The target was the Rap1a immunity protein domain-containing protein from Nitrosococcus, and the binder was a 70-residue minibinder.

Target sequence: MANHKFKTLTLGLWLYLLLPQIAWSDFQNGNQLLKNCTAKNDIQAKAYCIGYVAAIADVLGVGDREIGGWYACLPSHATQGDVVEIAVNWLKKHPSVRGEGASDIAAHALAKAFPCTPTP

Starting binder sequence: SLTFDDFRKIAESGDKDAAKSFIKEVIESGLIEDFARRLFGSDALDNPDDLKLFLQFAAENPRFFLRRRR

Folding the sequences together gives this model.
Amino acid sequence: MANHKFKTLTLGLWLYLLLPQIAWSDFQNGNQLLKNCTAKNDIQAKAYCIGYVAAIADVLGVGDREIGGWYACLPSHATQGDVVEIAVNWLKKHPSVRGEGASDIAAHALAKAFPCTPTP
Amino acid sequence: SLTFDDFRKIAESGDKDAAKSFIKEVIESGLIEDFARRLFGSDALDNPDDLKLFLQFAAENPRFFLRRRR
Repeated sequence: MANHKFKTLTLGLWLYLLLPQIAWSDFQNGNQLLKNCTAKNDIQAKAYCIGYVAAIADVLGVGDREIGGWYACLPSHATQGDVVEIAVNWLKKHPSVRGEGASDIAAHALAKAFPCTPTP
Repeated sequence: SLTFDDFRKIAESGDKDAAKSFIKEVIESGLIEDFARRLFGSDALDNPDDLKLFLQFAAENPRFFLRRRR
């Protein structure tokens, strides 16, 4: 009885340590990003949207950095409007991912639109 | 035609007066939507006054819309 209780407590501590650590998420998720990017008569929401997506695109750049495991190779002709459109269309097409962090969603959308290495 | 690619060439030239004249022509032409999409996205500014403010910003800051080289 006492030895079983001690082993049970020790096993419980080990199982707790094996639990994945809760990582902090982004300031906004895909729902909030989509809401800002599609807001009507709200210049502040739209400016926030453009600045957010453009910053993600700037980090990805030409495939030398990643966000959430995503790499993208933006062509030189890509514009701020192009990257906003890509992110918005991705969010509209995939409602199931909107609860995830906005940075990973935007990076994923850009990686799909501008892959760095075409698959043979 | 009045495309973003035409605006980009003007912005790269550094000719601010040409950039302002180009944006004025875009506004006067009524062919704003495709040009604004390349600047701000398709679900952007449905309010004409807000769209005009963003276009005025582009006219005054044309190089803001160029990608910088690394």

Structures and outcomes alike were computed, not measured, so every statement about binding below is a prediction drawn from modelled complexes.

The first variant carried S42→R, at the start of the binder's fourth helix. S42 hydrogen-bonded to the target's E85 through both its backbone and its side chain. The S42→R variant was predicted to show much stronger binding than the starting design, and R42 was carried forward. The new arginine kept the backbone hydrogen bond and lay against E85. Elsewhere, binder R37 gained a salt bridge with E85, and binder D46 gained one with target K46. Binder F40 lost its backbone hydrogen bond to K46, and R67 lost one to the backbone of L74. A likely reason for the gain is that a positive side chain suits the negative charge of E85, although no salt bridge from R42 itself was modelled.

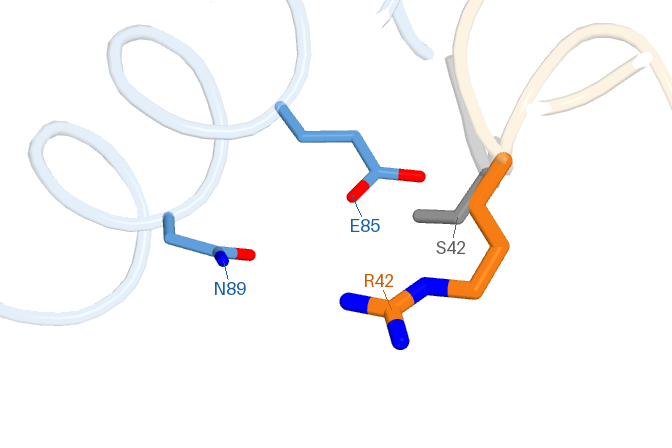
Close-up of S42→R, with the old side chain in gray, the new one in orange, and target residues E85 and N89 in blue. Each close-up shows one of several predicted models, with close polar atoms joined by dashes; the text follows the consensus of the predictions, so the two can differ.

The next variant carried G41→L, in the loop just before that helix. G41 made only slight contact with the target's G81 and E85. The replacement was expected to weaken binding severely, and the working design kept its glycine. With L41, the model gave no dependable placement of the binder on the target. Leucine is much bulkier than glycine, so a shortage of room at this close approach may be the cause.

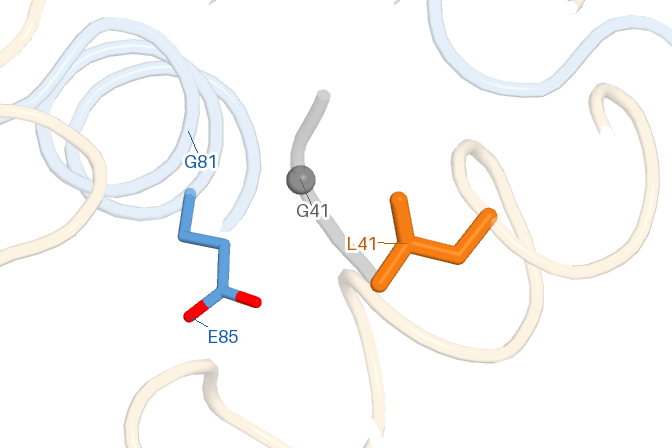
Close-up of G41→L, laid onto the earlier design's pose, with target residues G81 and E85.

R38→Y + L39→F changed two neighbors in the third helix. R38 formed a salt bridge with target D82, packed against D82 and T79, and hydrogen-bonded to T79 and to the backbone of H77. The backbones of both R38 and L39 were hydrogen-bonded to that of G81. The paired substitution sharply reduced predicted affinity for the target, and neither change was kept. No trustworthy interface emerged for Y38 or F39. Tyrosine lacks the positive charge that R38 held opposite D82, which may have contributed, but the pair does not show which replacement did the harm.

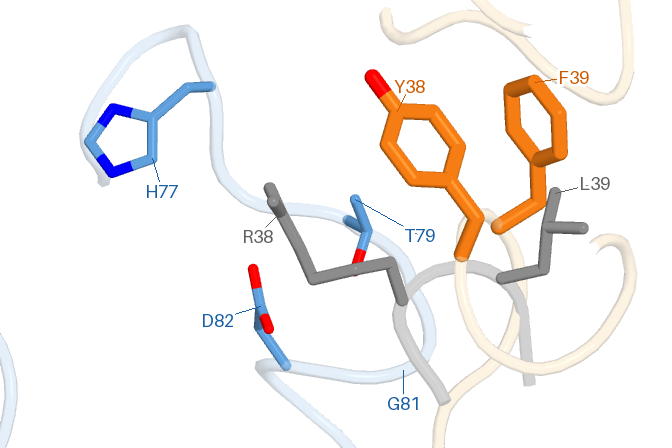
Close-up of R38→Y + L39→F, with target residues H77, T79, G81 and D82.

F40→S altered the end of the third helix, where F40 packed against target I50. The F40→S variant was predicted to show far weaker binding than the working design, so F40 stayed. The modelled complex lost its well-defined arrangement. Serine is small and polar, and it probably cannot replace the greasy surface that phenylalanine offered to I50.

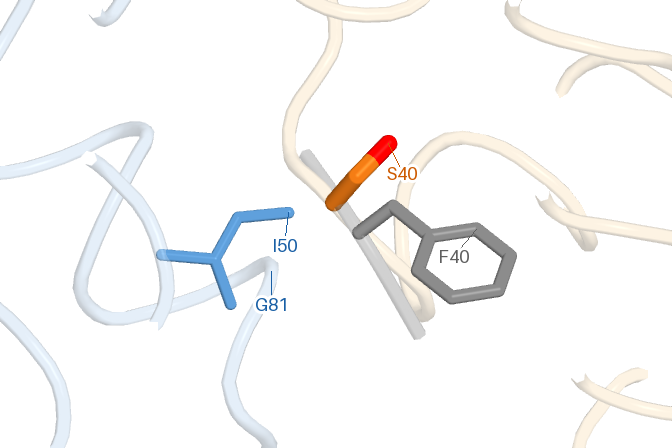
Close-up of F40→S, with target residues I50 and G81.

F40→Q tested a longer polar side chain at the same site, again in place of the phenylalanine packed against I50. It was expected to weaken binding greatly, and the working design was unchanged. Q40 had no reliable position against the target. Glutamine has more reach than serine but is still polar, which is a plausible mismatch for a hydrophobic neighbor.

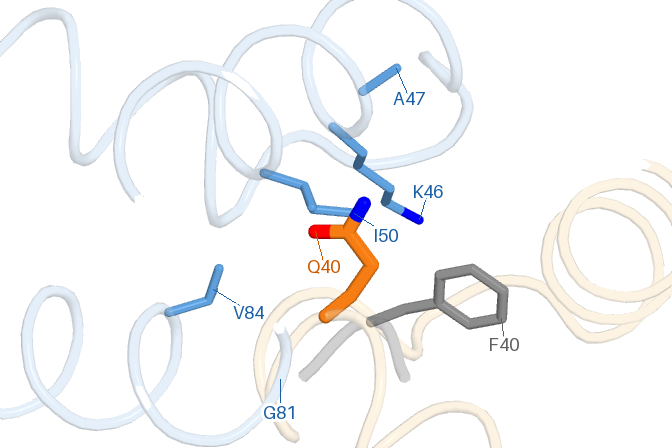
Close-up of F40→Q, laid onto the earlier design's pose, with target residues K46, A47, I50, G81 and V84.

L39→T + R67→A combined a helix position with one in the binder's C-terminal loop. The backbone of L39 was hydrogen-bonded to that of G81, while R67 packed against target L74 and its side chain hydrogen-bonded to the backbone of P75. The double substitution markedly reduced predicted affinity for the target, and both original residues were retained. The prediction did not settle on a credible complex. Alanine is too short and nonpolar to repeat the arginine's contacts, but the threonine arrived with it, so the loss cannot be assigned to either.

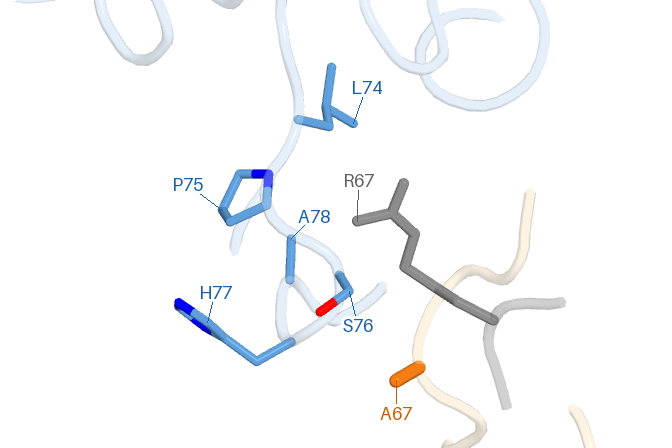
Close-up of R67→A, with target residues L74, P75, S76, H77 and A78.

F40→P + D43→N returned to F40, still packed against I50, and added a change in the fourth helix. There, D43 touched target T38 and formed a salt bridge with K92. The double variant was predicted to show much weaker binding than the working design, which therefore kept F40 and D43. Neither new residue could be placed with confidence. Proline often disrupts helices and may have done so here, but asparagine also removed a negative charge, and the two effects were not separated.

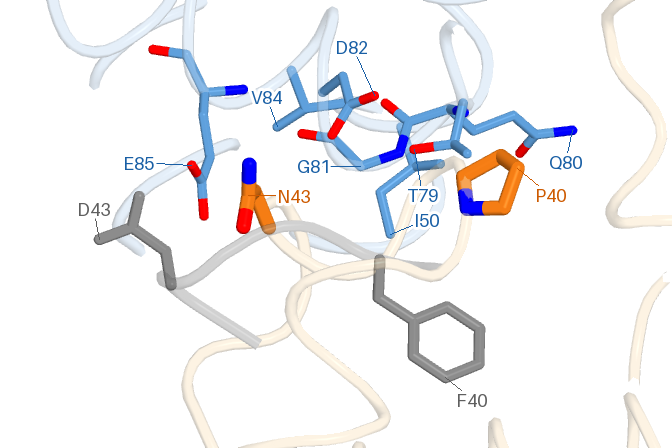
Close-up of F40→P + D43→N, laid onto the earlier design's pose, with target residues I50, T79, Q80, G81, D82, V84 and E85.

F65→Y added a hydroxyl group to an aromatic ring in the C-terminal loop, where F65 lightly met target Q80. The replacement was expected to improve binding greatly, and Y65 joined R42 in the working design. Tyrosine packed more fully against Q80, while the R37–D82 salt bridge and the packing of F40 on I50 disappeared. A ring with a polar edge may suit glutamine better than a purely hydrophobic one, though this modest change in contacts does not fully explain so large a gain.

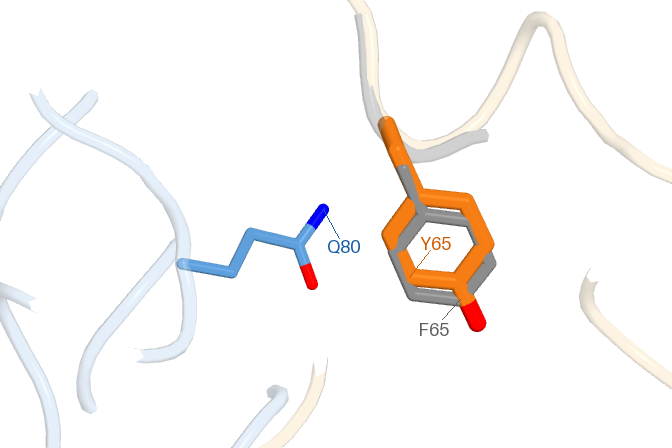
Close-up of F65→Y, with target residue Q80.

R38→G changed R38 alone. The arginine still had its salt bridge with D82, its packing on D82 and T79, and its hydrogen bonds to T79 and the backbone of H77. The R38→G substitution drastically reduced predicted affinity for the target, and R38 was restored. The computed pose became unreliable. Glycine has no side chain with which to reach these residues or to balance the charge of D82, the most direct inference for the loss.

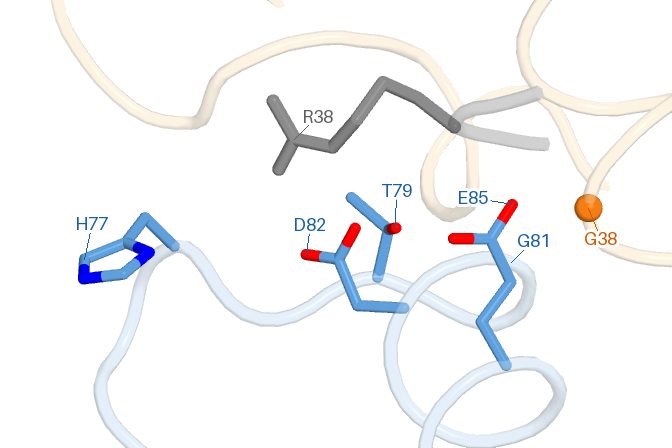
Close-up of R38→G, laid onto the earlier design's pose, with target residues H77, T79, G81, D82 and E85.

D46→F was made in the fourth helix, where the binder's D46 formed a salt bridge with the target's K46. The D46→F variant was predicted to show far weaker binding than the working design, and the aspartate was kept. F46 yielded no convincing binding arrangement. Phenylalanine carries no charge, so it could not pair with the lysine as aspartate had, which probably accounts for at least part of the loss.

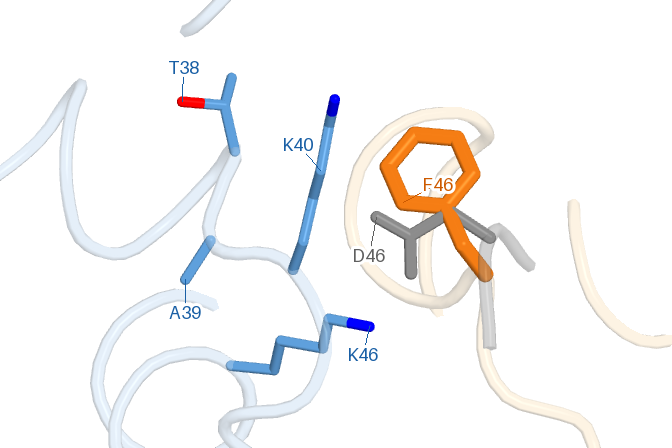
Close-up of D46→F, with target residues T38, A39, K40 and K46.

F4→E changed the first helix, where F4 packed against target T79. It was expected to weaken binding heavily, and F4 remained in place. E4 was left without a confident modelled interface. Exchanging an aromatic ring for a charged side chain probably removed favorable packing at this spot.

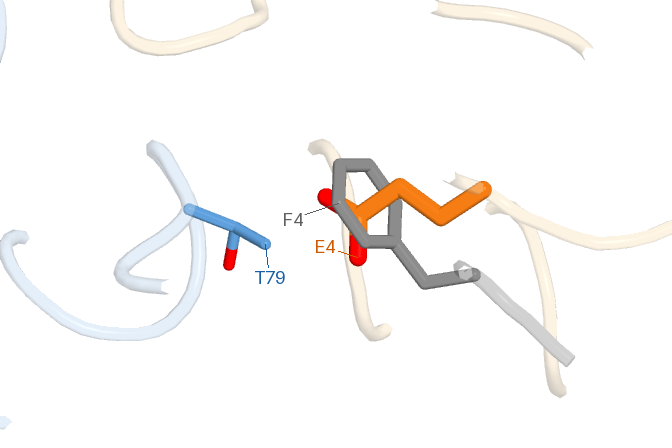
Close-up of F4→E, with target residue T79.

F40→Y + D46→E paired two conservative replacements. F40 now made light contact with target I50, G81 and V84, and D46 still formed its salt bridge with K46. Together the substitutions strongly reduced predicted affinity for the target, and neither was adopted. The model found no stable answer for how Y40 and E46 would sit. One kept the aromatic ring and the other the negative charge, so the recorded contacts do not explain the size of the loss or show which change caused it.

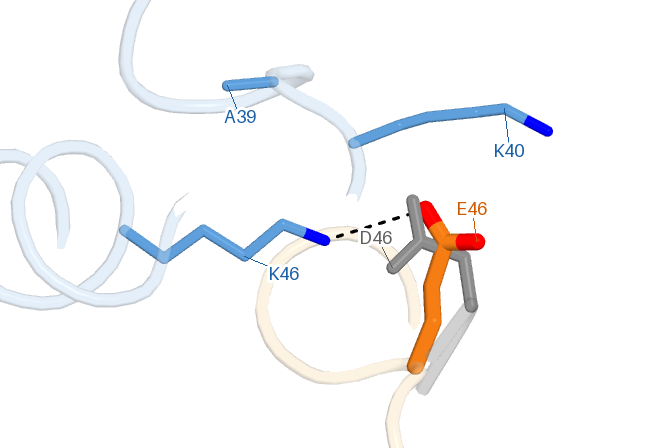
Close-up of D46→E, with target residues A39, K40 and K46.

D43→N + F54→L joined the fourth and fifth helices. D43 packed against target T38, and F54 covered I43, K46, A47 and I50. This variant was predicted to show weaker binding than the working design, a plain loss rather than a collapse, and it was set aside. The complex was still well defined: N43 stayed against T38, but L54 reached only I43. R37 regained its salt bridge with D82 and F40 its packing on I50, while F64 lost contact with Q80. Leucine's smaller surface may explain the reduced coverage, though the effect of D43→N was not isolated.

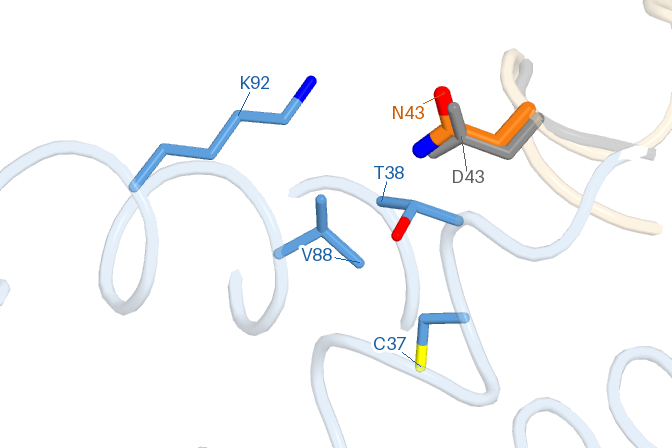
Close-up of D43→N, with target residues C37, T38, V88 and K92.

L39→E + F54→A again involved two helices. The backbone of L39 was hydrogen-bonded to that of G81, and F54 packed across I43, K46, A47 and I50. The pair was expected to weaken binding profoundly, so both original residues stayed. No firm interface was predicted. Alanine would leave much of the hydrophobic surface under F54 uncovered, but glutamate also introduced a charge at position 39, and either change could be responsible.

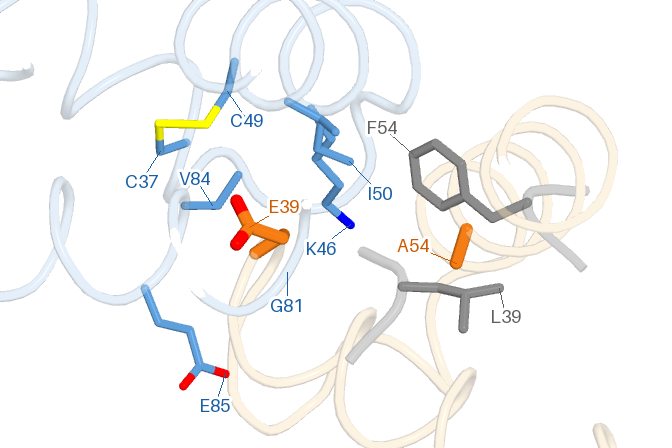
Close-up of L39→E + F54→A, laid onto the earlier design's pose, with target residues C37, K46, C49, I50, G81, V84 and E85.

L39→T tested position 39 alone, with the same backbone hydrogen bond to G81 as its only listed contact. The L39→T substitution severely reduced predicted affinity for the target, and leucine was retained. T39 had no dependable pose. The contacts do not explain this, since the listed bond does not use the side chain. Leucine's larger hydrophobic side chain may instead support the binder's own fold.

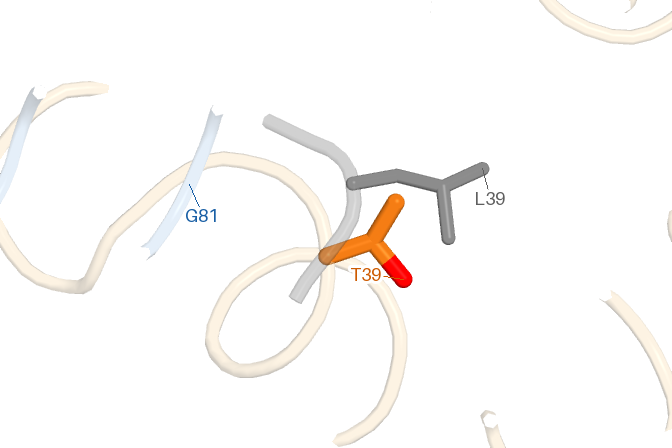
Close-up of L39→T, with target residue G81.

D50→H + L53→V changed two positions in the fifth helix. D50 packed against target I43 and formed a salt bridge with K46, while L53 also packed against I43. The double variant was predicted to show stronger binding than the working design, a clear gain, and both replacements were carried forward. H50 hydrogen-bonded to K46 and to the backbone of K40, and packed against N41, D42, I43 and K46. V53 still touched I43. Elsewhere, R8 gained contact with H77 and D43 a salt bridge with K92, while N47 lost its hydrogen bond to N41. Histidine's larger, polar aromatic ring may suit this mixed surface, but the contribution of valine remains unseparated.

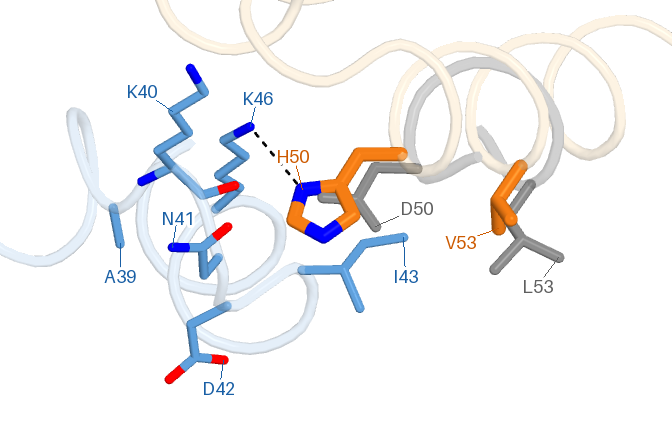
Close-up of D50→H + L53→V, with target residues A39, K40, N41, D42, I43 and K46.

The last working design was the best overall, with S42→R, F65→Y, D50→H and L53→V, and its predicted binding was far stronger than that of the starting design.

Final binder sequence: SLTFDDFRKIAESGDKDAAKSFIKEVIESGLIEDFARRLFGRDALDNPDHLKVFLQFAAENPRFYLRRRR

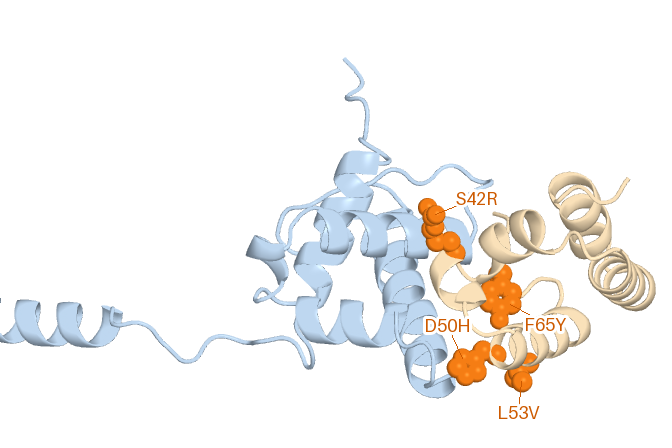
The whole final complex, with the target in pale blue, the binder in pale orange, and the side chains that differ from the start as orange spheres.

Taken together, the predictions favor a binder that matches charge on two sides of this target and fills the space between with hydrophobic side chains. Near the acidic residues D82 and E85, they favor arginine at binder positions 38 and 42. Losing R38 alone was costly, and gaining R42 alone was beneficial. Facing the target's K46, an aspartate at position 46 is favored over phenylalanine; glutamate was tried only beside another change, so its own effect is open.

Phenylalanine is favored at position 40, where serine and glutamine each fared far worse alone, and at position 4, where glutamate did. A broad aromatic at position 54 also looks useful against I43, K46 and A47, but its smaller replacements were never tested singly. Tyrosine is preferred to phenylalanine at position 65, beside Q80. Histidine at 50 with valine at 53 is favored as a pair.

Two positions call for restraint. Leucine should stay at 39, even though its contacts do not show why, and glycine at 41, where leucine was poorly tolerated. The evidence on D43 and R67 is less certain, because each was changed only alongside another residue. Overall, the predictions advise against small or polar side chains at position 40, against removing the charges at 38 and 46, and against added bulk at 41.